The target is 3-hydroxybutyryl-CoA dehydrogenase from Geobacillus, possibly a single domain of it: MAETIAVIGAGVMGSGIAQTAAMAGKTVHFYDVSETALQNGLASVEKSLRRFVKAGQLSEQEAEAALGRIRPATGSARRSFCASSLKPGI

The starting binder is a nanobody: QVQLQESGGGLVEAGGSLRLSCLGSGLFSTISRMGWFRQAPGKEREFVASIRLSLGTTNYADSVKGRFTISRDNAKNTVYLQMSSLKPEDTAVYYCAGLDLIGREVWGQGTQVTVSS

The predicted pose of the binder on its target:
């Protein structure tokens, strides 16, 4: 049911698009060739969502759900199995 | 590189309490979620608890709910597992683990917890 989008590029614009779509309930495949860029983009999304929580505009549960909708992908596909082993119940 | 070091393990009587600590070092700022896993002899490693460092949201295995509490002190790069009402079946090696935002894992070396009857 939930819509799925792809965001190519984890710069300022891509990260903003990914965040907005995830907050709207969409699943986001969030790609960058650079693992560092992807890390930095996701860190900025997480920081932004935390500000929404502090301002009372988003619950902690809603922020966690939005983060969970963003599915990072890079040239290191093998790491997806390790991520699921650390997220039992997410 | 991120490195994790557990401490606080030991021998404790059933019904007792113990607090485990996990200190992160290196590029710890890349770690988004921390957790505890345990492995008893002859069993598969199992999830115990996790916390998202930025939000403080937690998850627990059913077997430890109400008895264990995970918490963090971001200023000290440390995550804690407060274990209460300990049972002999809680005996295991406890591992601290960290997950970065793109799903890479880092693991500590483990600390032994032994609960005697």
């Amino acid at each position: 049911m939930a819509e799925t989008i792809a965001v190519i590029g984890a710069g300022v614009m891509g990260s903003g698009i990914a965040q907005t779509a995830a907050m709207a309930g969409k699943t986001v495949h969030f790609y960058d060739v650079s693992e560092t860029a992807l890390q930095n983009g996701l860190a900025s999304v997480e920081k932004s969502l935390r500000r929404f929580v502090k301002a009372g505009q988003l619950s902690e549960q809603e922020a966690e759900a939005a983060l969970g909708r963003i599915r990072p992908a890079t040239g290191s596909a093998r790491r997806s199995f390790c991520a699921s082993s650390l997220k039992p119940g997410i | 590189q991120v490195q994790l070091q557990e401490s606080g393990g030991g021998l404790v009587e059933a019904g007792g309490s113990l607090r485990l600590s996990c200190l992160g070092s290196g590029l710890f700022s890349t770690i988004s979620r921390m957790g505890w896993f345990r492995q008893a002899p002859g069993k598969e490693r199992e999830f115990v608890a996790s916390i998202r460092l930025s939000l403080g949201t937690t998850n627990y295995a059913d077997s430890v709910k109400g008895r264990f509490t995970i918490s963090r002190d971001n200023a000290k790069n440390t995550v804690y597992l407060q274990m209460s009402s300990l049972k002999p079946e809680d005996t295991a090696v406890y591992y601290c683990a960290g997950l970065d935002l793109i799903g890479r894992e880092v693991w500590g070396q483990g600390t032994q917890v032994t609960v005697s009857s």

The site is mostly helical. It includes target E35, Q39, L42 and E46, a second stretch from E60 to L67, and S85 and L86 near the C-terminus. Numbering is sequential along each chain rather than by an antibody scheme, and target residues are labelled as such. All structures and binding effects are computational predictions, not measurements. Each step modifies the parent sequence, the best design up to that point.

The first step is R33Y/N59A. In CDR1, R33 forms a salt bridge with target E64, while N59 in CDR2 grazes target G89 and I90. Predicted affinity after the step is reduced. The variant cannot be placed reliably, possibly because tyrosine lacks the charge to pair with the glutamate.

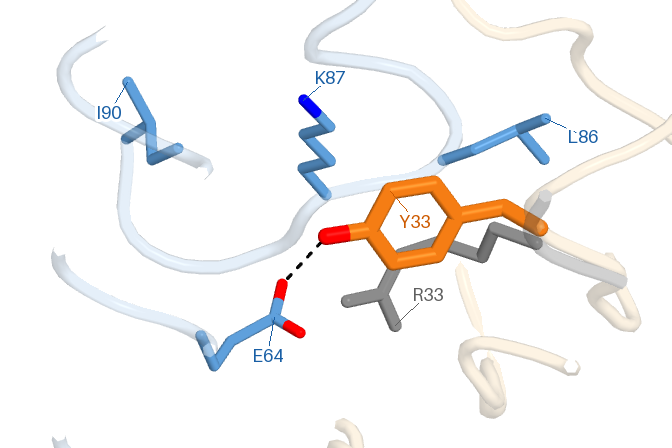
R33Y near target E64 and L86, with the old side chain gray, the new one orange and target residues blue. Dashes in these pictures mark polar contacts in a single prediction; only those that persist from model to model count as bonds in the text.

S54T/T57Q/N59G alters CDR2, where S54 hydrogen-bonds to target E46 and makes a backbone hydrogen bond with target R50. T57 touches target E60 and hydrogen-bonds to target E64, and N59 is peripheral. The model reports greatly impaired binding. No dependable pose emerges, and the changes cannot be separated.

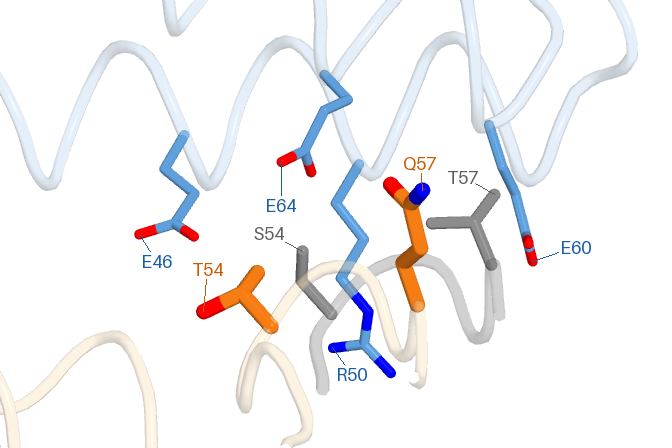
S54T and T57Q with target E46, R50, E60 and E64.

T57V replaces the threonine beside target E60 and E64 with a nonpolar residue of similar shape. This raises predicted affinity and is carried forward. V57 gives up the hydrogen bond but rests against both glutamates, suggesting that contact with their aliphatic portions matters more here than a hydroxyl.

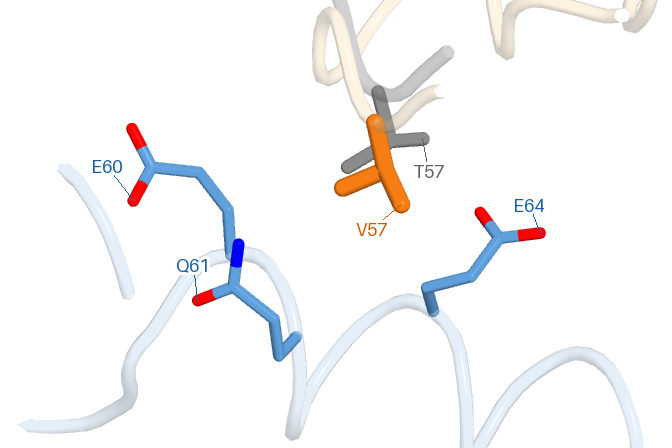
T57V with target E60, Q61 and E64.

R33N/S54D/E105D changes the partners of target E64 and E46, along with E105 in CDR3, which has no stable contact in this parent. The result is a decline in predicted binding. The nanobody docks differently, with N33 against target I17, D105 at target G11 to M13, and D54 unengaged. Losing a cation and putting a carboxylate beside target E46 may both disfavor the original pose.

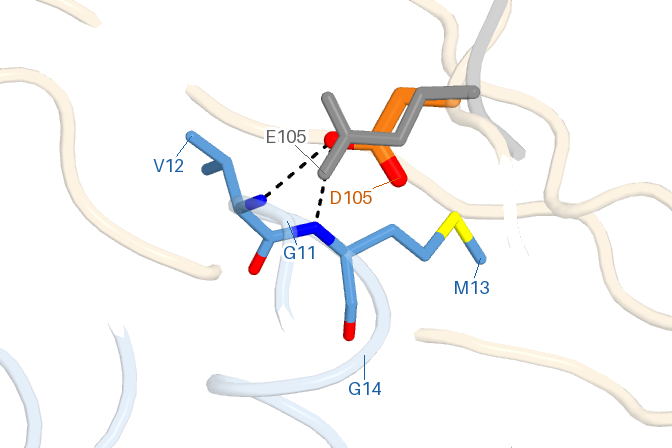
E105D with target G11 to G14, the old binder superimposed on the new pose.

R52Q changes a CDR2 arginine that lies against target L67 and forms a salt bridge with target E64. It weakens modelled binding. Q52 hydrogen-bonds to target E46 instead, and S54 loses its bonds to target E46 and R50. The arginine probably both complements the acidic surface and positions the loop.

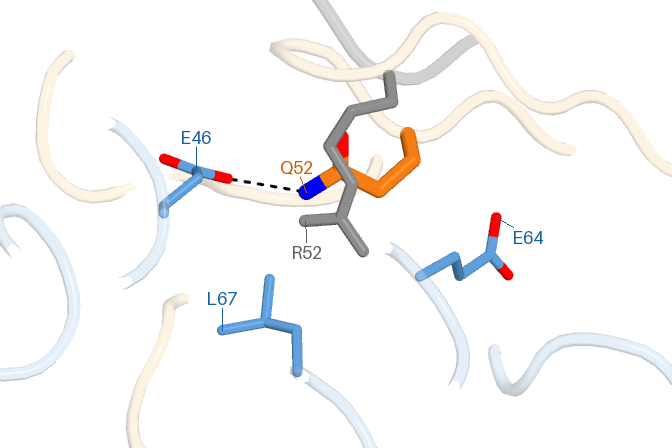
R52Q with target E46, E64 and L67.

In T30L/L99R, CDR1 residue T30 makes a backbone hydrogen bond with target Q39, and CDR3 residue L99 only brushes target I90. Predicted affinity improves, and both changes join the parent sequence. L30 keeps the bond and adds packing against target Q39, while R99 contacts target F81 and I90 and hydrogen-bonds to their backbones. Either change could account for the gain.

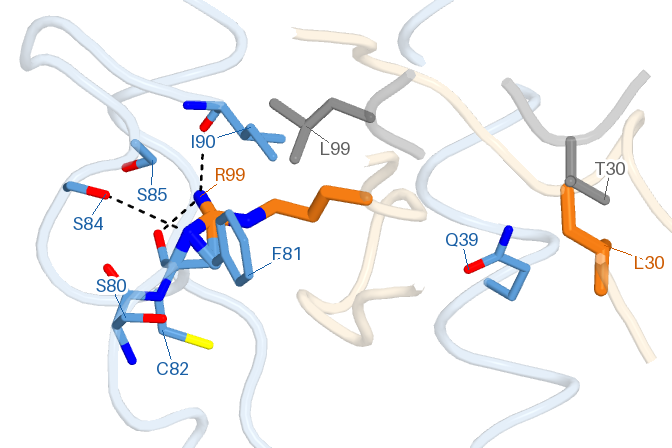
T30L and L99R with target Q39, F81, I90 and nearby residues.

I102V shortens a CDR3 side chain nestled among target E35, L38, Q39 and P72. The model indicates impaired binding. V102 no longer reaches target P72, the pose shifts, and L30 leaves target Q39. Isoleucine's extra carbon appears to help seat the loop.

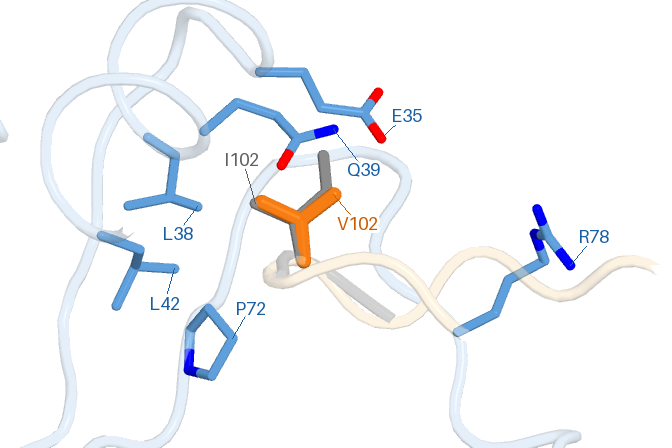
I102V with target E35, L38, Q39 and P72.

E105D, now alone, shortens a glutamate that touches target F81 in this parent. It lowers predicted affinity. D105 only skims target L86, and contacts are lost between L30 and target Q39, framework F47 and target P88, and R99 and the target I90 backbone. Aspartate may be too short for this surface.

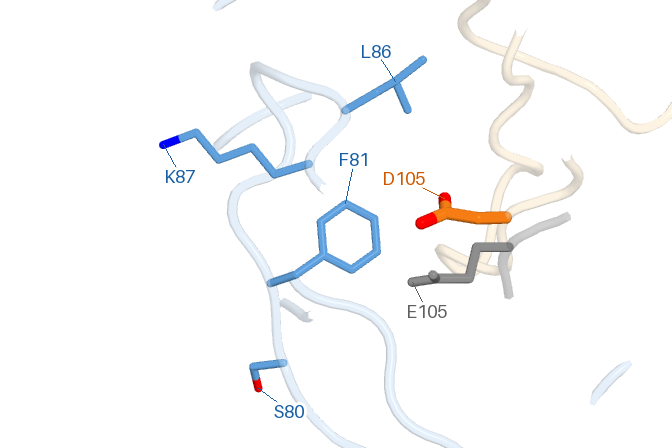
E105D with target S80, F81, L86 and K87.

R33D/V57F/D100Y affects R33, paired with target E64 and touching target I90; V57, against target E60 and E64; and CDR3 residue D100, marginally at target Q39. A steep decline in predicted binding follows. The pose is unresolved. Repulsion between D33 and target E64 is plausible, though either aromatic ring could also interfere.

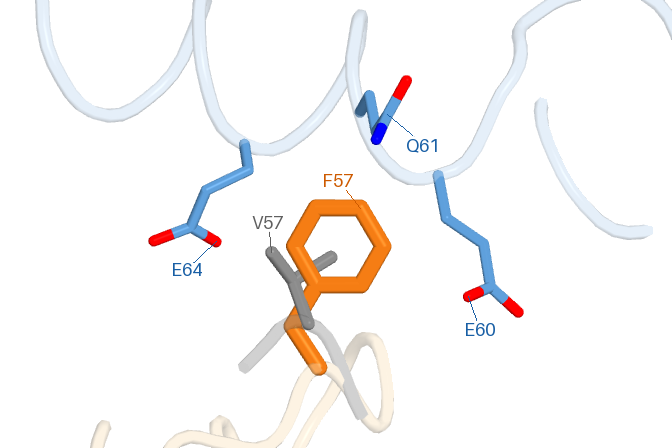
V57F with target E60, Q61 and E64.

R33S/R52K/G98L replaces both arginines that pair with target E64, plus a CDR3 glycine in faint contact with target I90. It greatly weakens modelled binding. No reliable complex is obtained, perhaps because a lone lysine cannot stand in for both guanidinium groups, although the added bulk at 98 may contribute.

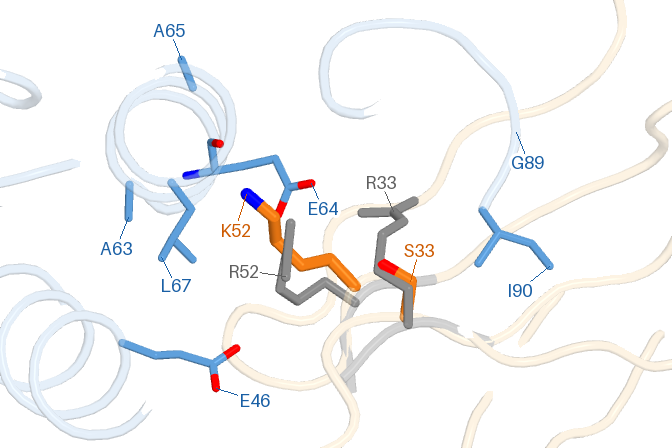
R33S and R52K with target E46, E64 and L67, the variant superimposed on the earlier pose.

R52K/S54Q changes the CDR2 residues at target E64 and L67 and at target E46 and R50, respectively. Predicted affinity is sharply reduced. The placement is again uncertain. The positive charge is preserved, so side-chain shape or hydrogen bonding at either position is the likelier cause.

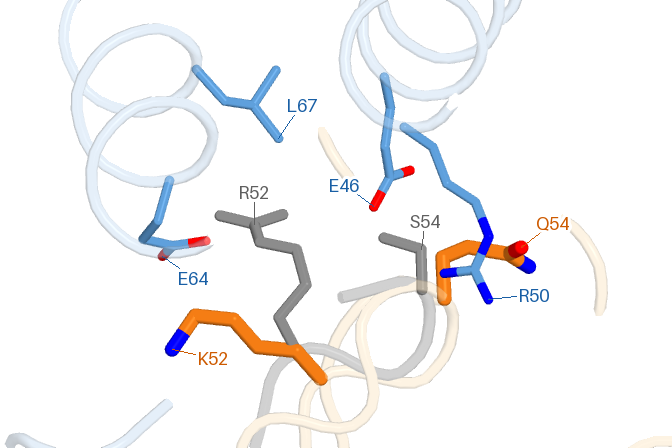
R52K and S54Q with target E46, R50, E64 and L67.

V57P/R99K replaces the valine against target E60 and E64 and the arginine bonded to the backbones of target F81 and I90. The model reports severely impaired binding. P57 keeps valine's contacts, but K99 moves to target L86, S54 loses its bond to target E46, and L55 trades target E64 for target L49. Proline may distort CDR2, but its effect is not isolated.

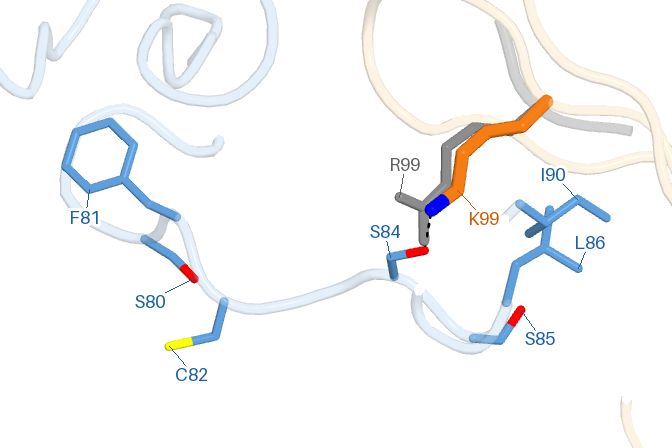
R99K with target F81, L86, I90 and nearby residues.

R33H alone replaces the arginine that reaches target E64 and I90. This lowers predicted affinity substantially. H33 scarcely reaches the glutamate, and framework F37 and F47 lose contacts with target P88 to I90. Histidine is shorter and mostly neutral, so a long cation seems necessary, consistent with the earlier variants at 33.

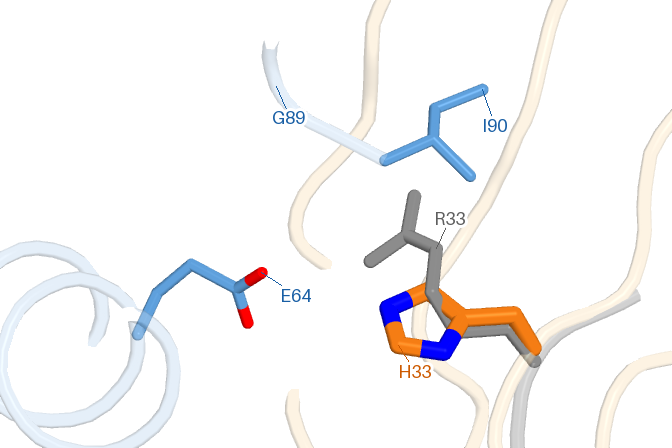
R33H with target E64, G89 and I90.

S54Y/A97I/G98W enlarges the serine at target E46 and R50 and two small CDR3 residues adjoining target I90. The result is a large drop in predicted binding. No trustworthy pose is found, and crowding at any of these positions could be responsible.

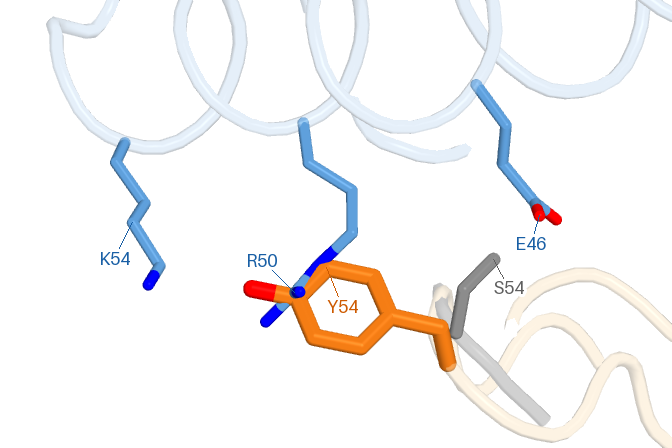
S54Y with target E46, R50 and K54, the variant superimposed on the earlier pose.

L55W/R99E/E105R combines a CDR2 change with a CDR3 charge swap. L55 contacts target R50, A63 and E64, R99 bonds to target F81 and I90, and E105 touches target F81. The step strengthens modelled binding and becomes the parent sequence. W55 extends leucine's contacts to target E46, L49, E60 and L67 and hydrogen-bonds to target E64, apparently filling the space between the helices. E99 hydrogen-bonds to target S85, and both E99 and R105 lie against target L86. S32 and L101 also gain contact with target E46, although S54 loses its bond to target R50.

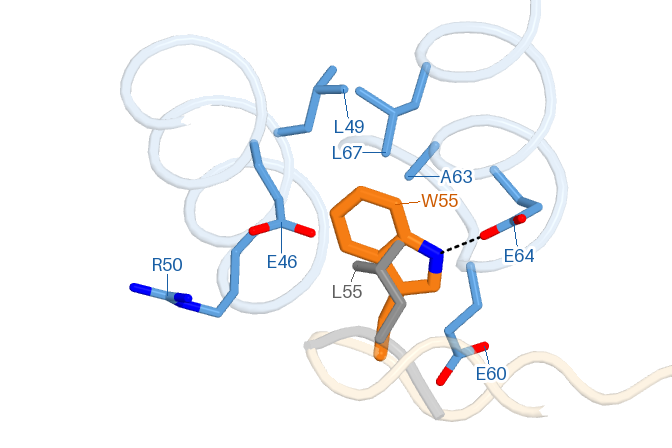
L55W with target E46, L49, R50, E60, A63, E64 and L67.

E99R restores arginine in place of the glutamate at target S85 and L86. Predicted affinity is essentially unchanged, and the parent keeps E99. R99 returns to target I90, and R52 gains a salt bridge with target E46 as S32 loses its bond there. Position 99 thus tolerates either charge, implying that the preceding gain comes from W55, R105 or both.

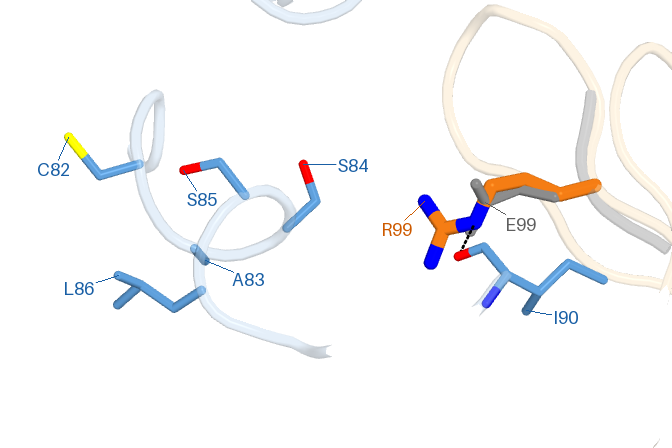
E99R with target S85, L86, I90 and nearby residues.

W55H puts a smaller ring where tryptophan spans the two target helices. The model indicates greatly impaired binding. H55 keeps the hydrogen bond to target E64 but otherwise touches only target E60, and S32 and L101 lose target E46. Tryptophan's broad nonpolar surface, more than its hydrogen bond, probably explains its value.

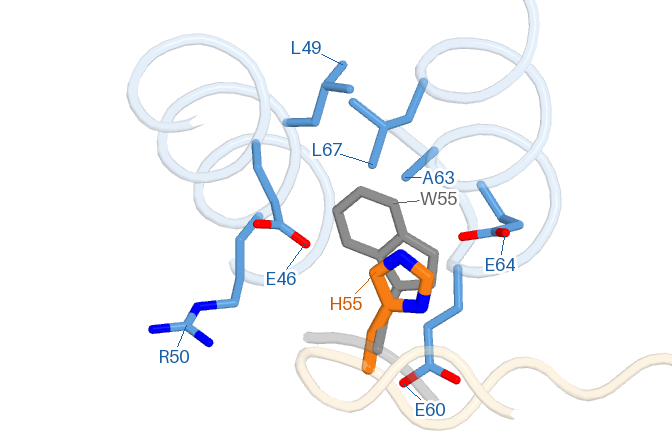
W55H with target E46, L49, R50, E60, A63, E64 and L67.

S32Q/S54Y enlarges the CDR1 and CDR2 serines that both hydrogen-bond to target E46. This lowers predicted affinity sharply. The binder has no well-defined placement, which suggests limited room around that glutamate, though neither change is tested alone.

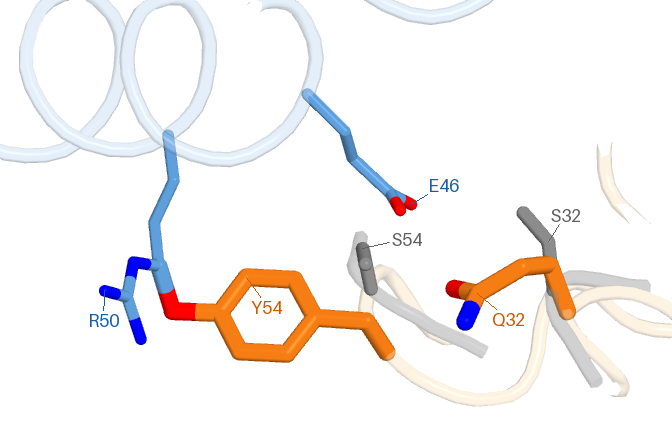
S32Q and S54Y with target E46 and R50.

The best design overall carries T30L/L55W/T57V/L99E/E105R. It has a confidently modelled interface and is predicted to bind far better than the start: QVQLQESGGGLVEAGGSLRLSCLGSGLFSLISRMGWFRQAPGKEREFVASIRLSWGVTNYADSVKGRFTISRDNAKNTVYLQMSSLKPEDTAVYYCAGEDLIGRRVWGQGTQVTVSS

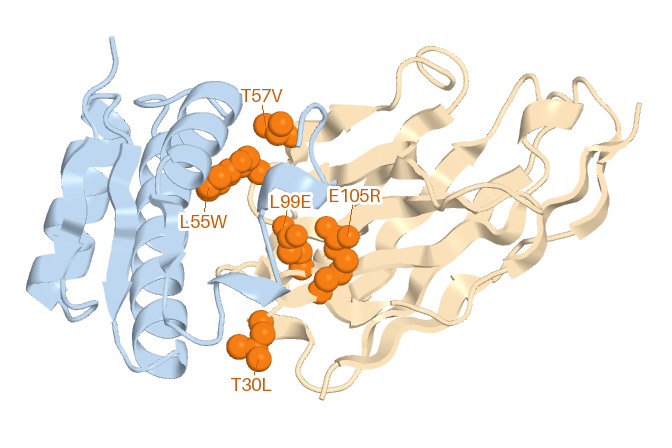
The final complex, with the target pale blue, the binder pale orange and side chains that differ from the start as orange spheres.

For this target, the predictions favor arginines at 33 and 52 to pair with target E64, a large aromatic at 55 between the helices, and a compact nonpolar residue at 57. They favor isoleucine at 102 to reach target P72, and small hydroxyl side chains at 32 and 54 beside target E46, although the evidence for these serines comes only from combined changes. L101 against target L42 and L67, and R104 paired with target E35, support the modelled interface but are never varied. Around target L86, which framework F37 and F47 also contact, position 99 accepts glutamate or arginine, while 105 appears to prefer a long side chain. The predictions argue against replacing either arginine at target E64, shrinking 55, 102 or 105, and, less certainly, using proline at 57 or adding bulk at 32, 54, 97 or 98.